Client: The target is a bacterial pyridoxamine 5'-phosphate oxidase putative domain-containing protein.

Target sequence: MSINLTSRMSNWISELGLHIATATKNGFPTVIVANSSKVEGDLIIVSLKPNQIKQIENNILENSYVAAAPGQLGAVRAPYQFKGFAKLKDSNLEIKVEEIYCTRPGAEARMRLDTLGYEGMKEYDEIRWNDNPPSNT

Starting nanobody: EVQLVESGGGLVQPGGSLRLSCAASGRTISELSFGWFRQAPGQEREFVALIFQVNDYRDYSDSAKGRFTISRDNAKNTVYLQMNSLKPEDTGVYFCAAWRRGHPSDLYWGQGTQVTVSS

A model of the two together, with the target as the first chain:
């Protein structure tokens, strides 16, 4: 199911860059740090340098499912991890987002934000301006 | 190559206001994103507010939202934190930090300015 990202997610991705984890079919990981990203709907589009493409291209061919998280700002992190199917297209890695997790510590850890739906995620973003967990209703 | 100098801290009573300044040199602030952080004695440094280079997008910690406002003045190459309705728990050293978009690990830090909220 495709998941459109919120504007807050897009801003954090664009501003903080992305750490992208790829793996071989046997699970051997490689992480790259991408400094140029944008969001179009449910796609994260990452511009890569040639050496970064070389580092991950075989992984993507063997195992297209990747995880991505925005960078960390001192002790503050954007509270998201994105997972999805990636493909290389020219010098871009295109990640079609399938899952969005909360990465805040505590009770919200590993909460599936995408299960709230797009409007639910927008509402969650407004509540979490204060960095408090949402109320159960 | 970016230098940040905070000012505007001081002693203030609960309910009072202060405006912190972060004067930047070495690079125009229009090329940077900024954040304010604070550290109380015996505590870890905590996030207060940020303003992104792109779209002037602003975000705040729970304790700051509704009371503090981050802003920038490109003509003065300065970023501000307006702090209203100050509480004793706001006491600490306030640091300005800057980074280039996409490079949040490469922070430039100011020296900090002391804010003390006490009756």
């Amino acid at each position: 199911m495709s998941i459109n990202l919120t504007s807050r997610m897009s801003n954090w991705i664009s501003e903080l860059g992305l750490h992208i984890a790829t793996a071989t079919k046997n699970g051997f990981p490689t992480v790259i740090v991408a400094n140029s990203s944008k969001v179009e709907g449910d796609l994260i589009i990452v511009s890569l340098k040639p050496n970064q493409i070389k580092q991950i291209e075989n992984n993507i061919l063997e195992n297209s499912y990747v995880a991505a998280a925005p960078g960390q700002l001192g002790a503050v992190r954007a509270p998201y991890q994105f997972k999805g199917f990636a493909k290389l297209k020219d010098s871009n890695l295109e990640i079609k987002v399938e899952e969005i997790y909360c990465t805040r510590p505590g009770a919200e850890a590993r909460m599936r934000l995408d299960t709230l739906g797009y409007e639910g995620m927008k509402e969650y973003d407004e509540i979490r301006w204060n960095d408090n967990p949402p109320s159960n209703t | 190559e970016v230098q940040l100098v905070e000012s505007g801290g001081g002693l203030v009573q609960p309910g009072g206001s202060l405006r912190l300044s972060c004067a930047a040199s070495g690079r125009t602030i229009s090329e940077l994103s900024f954040g304010w952080f604070r550290q109380a004695p015996g505590q870890e440094r905590e996030f207060v507010a940020l303003i992104f280079q792109v779209n002037d997008y602003r975000d705040y910690s729970d304790s700051a939202k509704g009371r503090f406002t981050i802003s920038r003045d490109n003509a003065k190459n300065t970023v501000y934190l307006q702090m209203n309705s100050l509480k004793p728990e706001d006491t600490g050293v306030y640091f300005c930090a800057a980074w280039r978009r996409g490079h949040p690990s490469d922070l430039y830090w100011g020296q900090g300015t002391q804010v003390t909220v006490s009756s």

Consultant: Every structure and effect on binding here comes from computational prediction, not measurement.

Client: Numbering sequentially along each chain, what does Y57I do to the binder?

Consultant: It ranks lower than the start, which remains the incumbent. Tyr57 in CDR2 rests against target Asn11. The mutant cannot be placed reliably, so there are no new contacts to explain the drop.

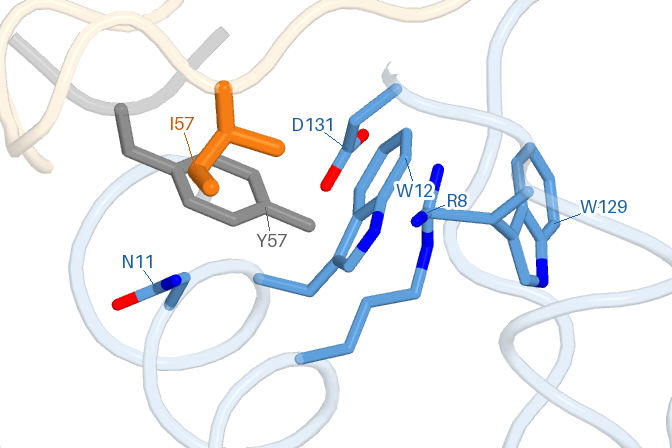
Y57I near target Arg8, Asn11, Trp12, Trp129 and Asp131, with the old side chain gray, the new orange and target residues blue. Throughout, dashed lines are the polar contacts of just the one model drawn; the discussion ignores those that don't recur across predictions.

Client: And D59E?

Consultant: It scores far above the start and becomes the incumbent. This CDR2 residue keeps its salt bridge to target Arg8 and now also touches target Trp12. Glutamate's extra methylene probably supplies the reach for both.

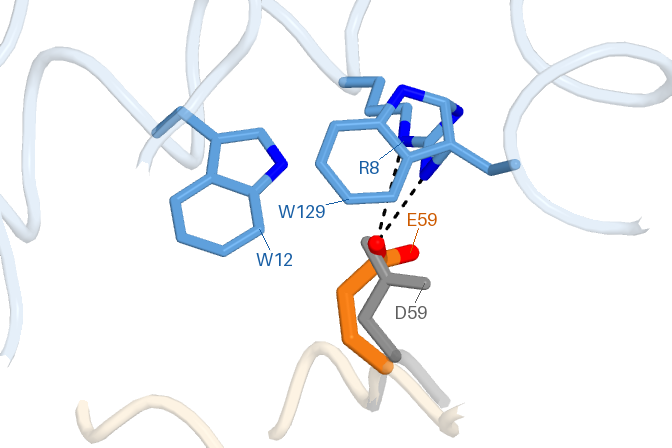
D59E beside target Arg8, Trp12 and Trp129.

Client: What about Y57S+H103Y?

Consultant: The pair is predicted to be helpful and is carried forward. Ser57 hydrogen-bonds to target Asn11, where tyrosine only made contact, while CDR3's Tyr103 lies against target Asn35 as histidine did. CDR3 also gains hydrogen bonds to the backbone of target Ser14 and Glu15. Neither edit can be credited alone.

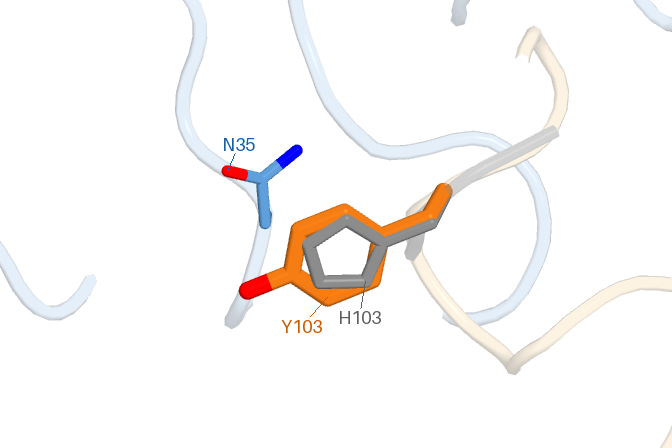
H103Y beside target Asn35.

Client: How does G102H fare?

Consultant: It is far inferior by the score and is dropped. The backbone of Gly102 in CDR3 bonds to target Ser14, Glu15 and Asn35. Histidine still bonds to the latter two and reaches target Ser36, but loses the Ser14 bond. A side chain may disturb the loop's close approach.

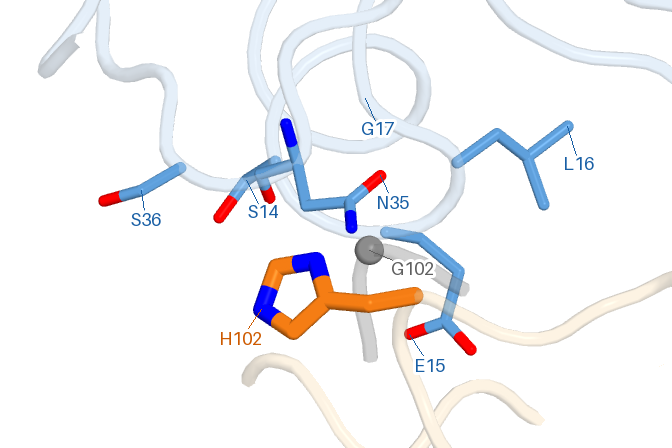
G102H with target Ser14 through Gly17, Asn35 and Ser36.

Client: And E59L+W99L+G102L?

Consultant: This mutant ranks far lower, so the incumbent stands. No dependable pose emerges. Leucine cannot reproduce Glu59's salt bridge to target Arg8 or Trp99's hydrogen bonding to target Glu15, and it adds bulk at binder position 102. Any of these could contribute.

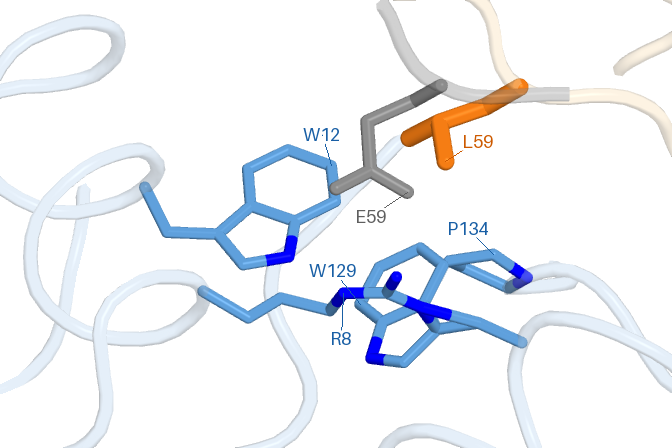
E59L near target Arg8, Trp12, Trp129 and Pro134.

Client: What happens with V54T+R101K?

Consultant: It is predicted to be harmless, scoring about level, and is not adopted. Replacing valine in CDR2, Thr54 adds hydrogen bonds to target Ser14 and Glu15. In CDR3, Lys101 touches both residues but lacks arginine's bond to Ser14, and two other bonds to the target backbone disappear. Gains and losses may cancel.

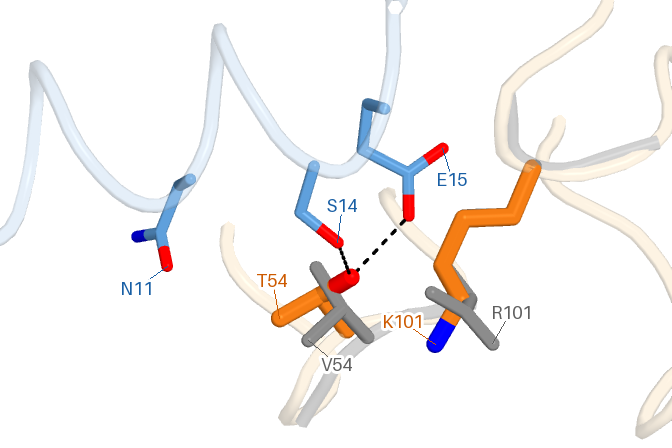
V54T+R101K with target Asn11, Ser14 and Glu15.

Client: And S33G+L50T+F52D?

Consultant: It scores far below the incumbent and is discarded. Ser33 bonds to target Glu15, Leu50 touches target Trp12 and Leu73, and Phe52 covers target Asn11, Trp12 and Glu15. The mutant's placement is uncertain, but shedding hydrophobic surface and putting an acid near Glu15 are plausible costs.

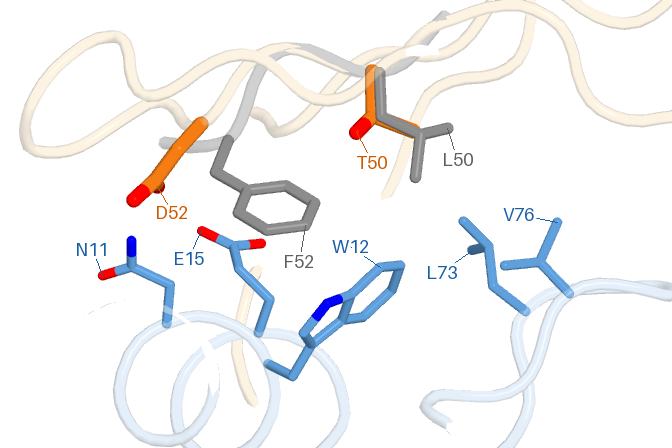
L50T+F52D laid onto the earlier pose, with target Asn11, Trp12, Glu15, Leu73 and Val76.

Client: What about N55D+S57Y+S105G?

Consultant: It ranks far lower and is set aside. Asp55 gains a bond to target Asn11, Tyr57 trades serine's bond there for contact with target Arg8, Trp12 and Trp129, and Gly105 loses a faint touch on target Gln72. The binder shifts, breaking Glu59's salt bridge and Leu50's contacts, which may outweigh the gains.

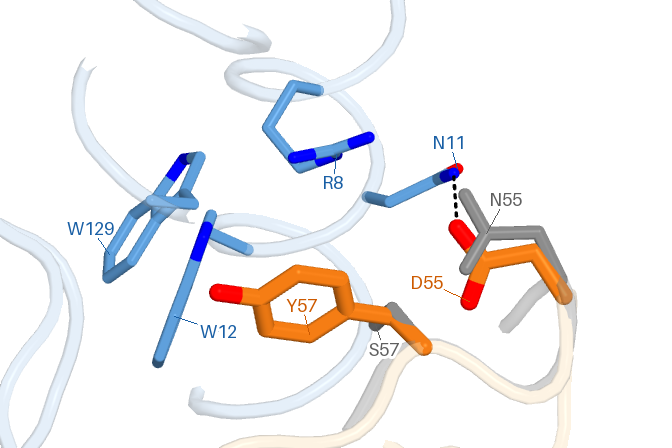
N55D+S57Y with target Arg8, Asn11, Trp12 and Trp129, the old binder laid onto the new pose.

Client: And S33G+V54T+S57W?

Consultant: This one is superior by the score and becomes the incumbent. Gly33 in CDR1 gives up serine's bond to target Glu15, but Thr54 bonds to both Glu15 and neighboring Ser14, perhaps compensating. Trp57 exchanges a hydrogen bond for packing against target Arg8 and Asn11, and framework Lys65 gains a bond to target Arg128's backbone. The credit belongs to the combination.

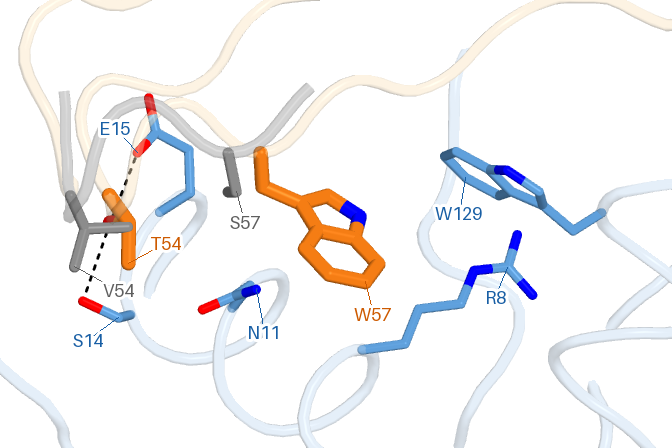
V54T+S57W with target Arg8, Asn11, Ser14, Glu15 and Trp129.

Client: How does F52H+P104V do?

Consultant: The pair is predicted to be very harmful and is dropped. His52 keeps phenylalanine's neighbors, though it is more polar. Pro104 in CDR3 nestles among target Leu16, Gly71, Gln72 and Leu73, whereas valine reaches only Leu16 and Gln72. Proline's ring may both fit this patch and brace the loop, but either edit could be responsible.

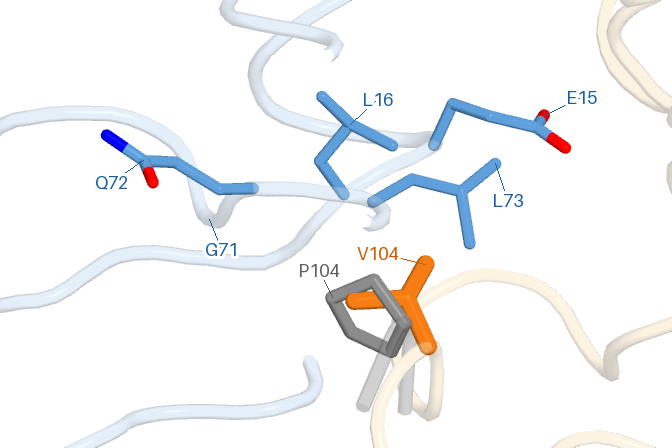
P104V among target Glu15, Leu16, Gly71, Gln72 and Leu73.

Client: And G33S+T54G?

Consultant: It scores below the incumbent, which stays. Ser33 regains its bond to target Glu15, but Gly54 loses threonine's whole hold on target Asn11, Ser14 and Glu15. The restored serine apparently cannot make up for that.

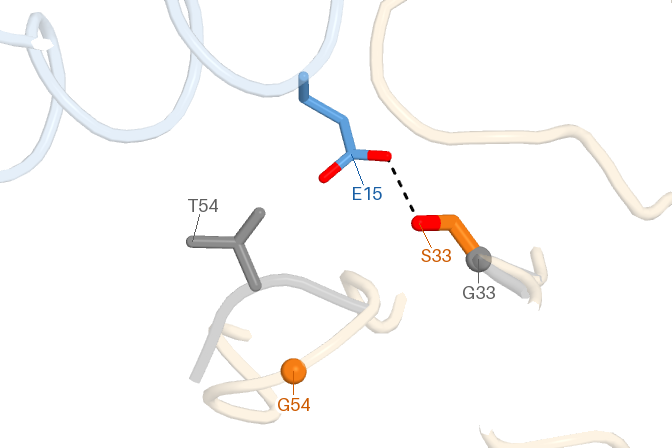
G33S+T54G with target Glu15, the old binder laid onto the new pose.

Client: What of F52M+G102N?

Consultant: It is inferior by the score and is not kept. Met52 meets the same residues as phenylalanine. Asn102 retains glycine's backbone bond to target Glu15 and bonds to the backbone of target Gly17 and Asn35. However, Leu50 leaves target Leu73 and Thr54 loses its bond to target Ser14, suggesting a poorer overall fit.

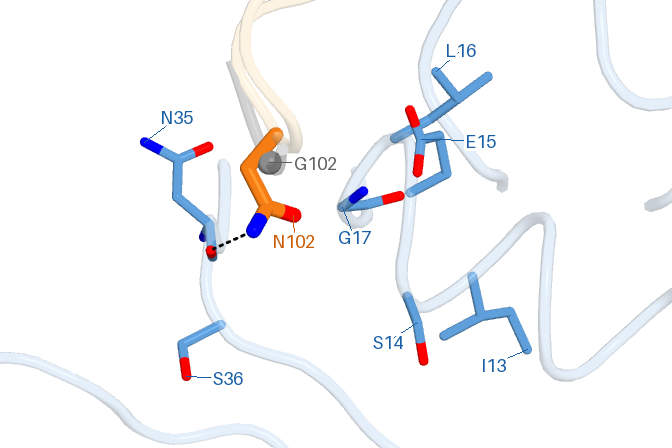
G102N with target Ile13 through Gly17, Asn35 and Ser36.

Client: And W99L+R101S+P104M?

Consultant: This mutant ranks far lower and is discarded. Leu99 loses tryptophan's hold on target Glu15 and Leu73. Ser101 lacks arginine's bond to target Ser14 and only grazes Glu15, while Met104 keeps just Leu73 of proline's target partners. The binder moves, probably because so much of CDR3's grip goes at once.

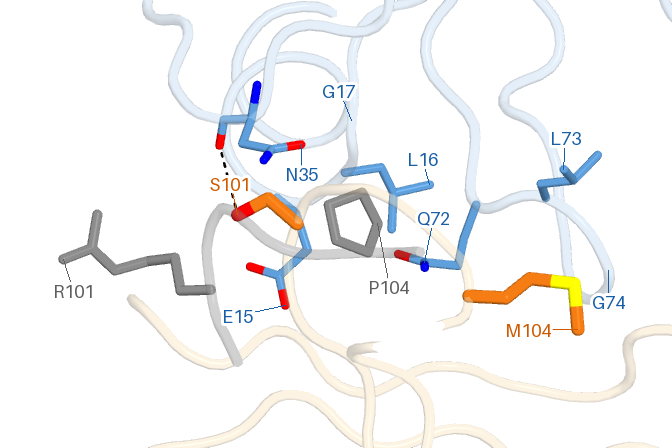
R101S+P104M near target Glu15, Leu16, Asn35, Gln72 and Leu73, the old binder laid onto the new pose.

Client: What does R58T+E59D do?

Consultant: It is predicted to be harmful, so the incumbent stays. Thr58 in CDR2 loses arginine's glancing contact with target Trp129. Asp59 preserves the salt bridge to target Arg8 but loses glutamate's hydrogen bond and packing with target Trp12. Together with D59E, this suggests that length matters as well as charge.

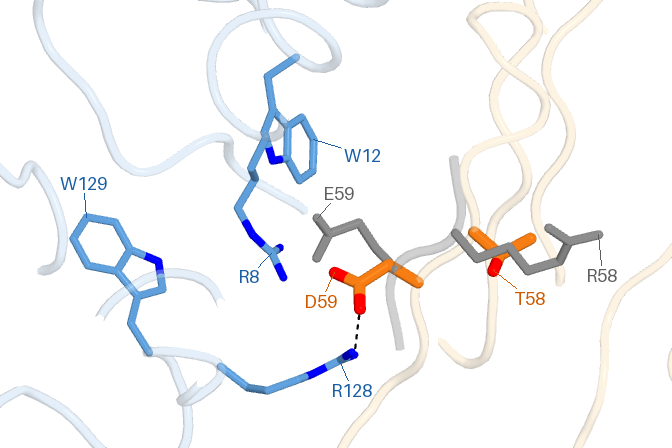
R58T+E59D with target Arg8, Trp12, Arg128 and Trp129.

Client: And T54K+R101K?

Consultant: It ranks lower and is dropped. Both lysines still lie against the target helix, but threonine's side-chain bonds to target Ser14 and Glu15 vanish, as does arginine's to Ser14. Binder Asn55 also loses its bond to target Asn11. Positive charge near Glu15 seems no substitute for well-placed hydrogen bonds.

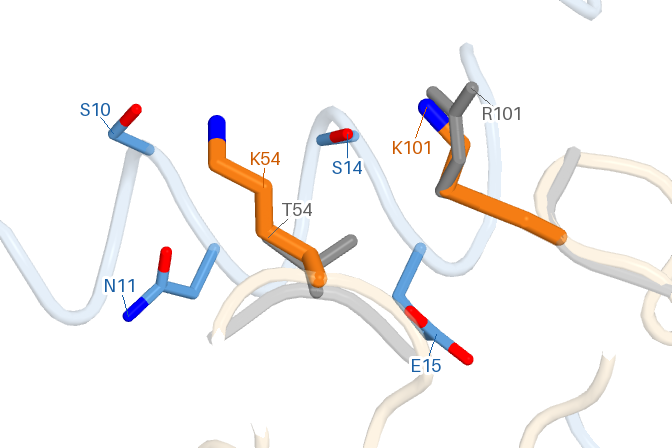
T54K+R101K with target Ser10, Asn11, Ser14 and Glu15.

Client: How about R58T+E59D+S105G?

Consultant: It scores below the incumbent and is not adopted. Again Thr58 loses target Trp129, and Asp59 holds target Arg8 without reaching Trp12. Gly105 in CDR3 brushes target Gln72 just as serine does, and does not rescue the pair.

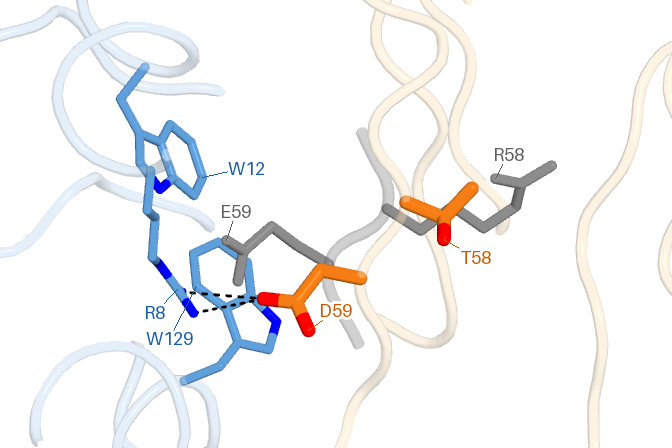
R58T+E59D with target Arg8, Trp12 and Trp129.

Client: Which design ranks highest overall?

Consultant: The one carrying S33G+V54T+Y57W+D59E+H103Y relative to the start. It scores far above that design, and its interface is confidently predicted.

Its sequence: EVQLVESGGGLVQPGGSLRLSCAASGRTISELGFGWFRQAPGQEREFVALIFQTNDWREYSDSAKGRFTISRDNAKNTVYLQMNSLKPEDTGVYFCAAWRRGYPSDLYWGQGTQVTVSS

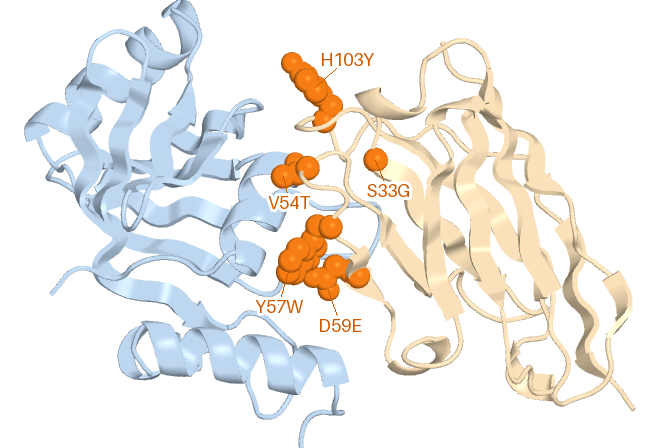
The final complex, with the target pale blue, the binder pale orange and side chains differing from the start as orange spheres.

Client: What does this target want from a binder?

Consultant: The predictions favor CDR2 and CDR3 converging on the target helix from Arg8 to Leu16. The clearest preference is glutamate at binder position 59, an acid long enough to engage both target Arg8 and Trp12. Nearby they favor aromatic Phe52 and Trp57 against the helix, and Thr54's hydroxyl beside target Ser14 and Glu15, although that evidence comes from combined edits.

In CDR3, the favored design keeps Trp99 and Arg101 as hydrogen-bond donors to target Glu15 and Ser14, Gly102 for close backbone pairing, Tyr103 against target Asn35, and Pro104 between target Leu16 and Leu73. Binder Leu50 and Leu107 add hydrophobic cover on target Leu73, as Phe47 does on target Val76.

The predictions argue against shortening binder Glu59, putting isoleucine at 57 or enlarging Gly102. They also disfavor combinations that strip Thr54's hydroxyl, make Leu50 and Phe52 polar, or replace several CDR3 anchors together.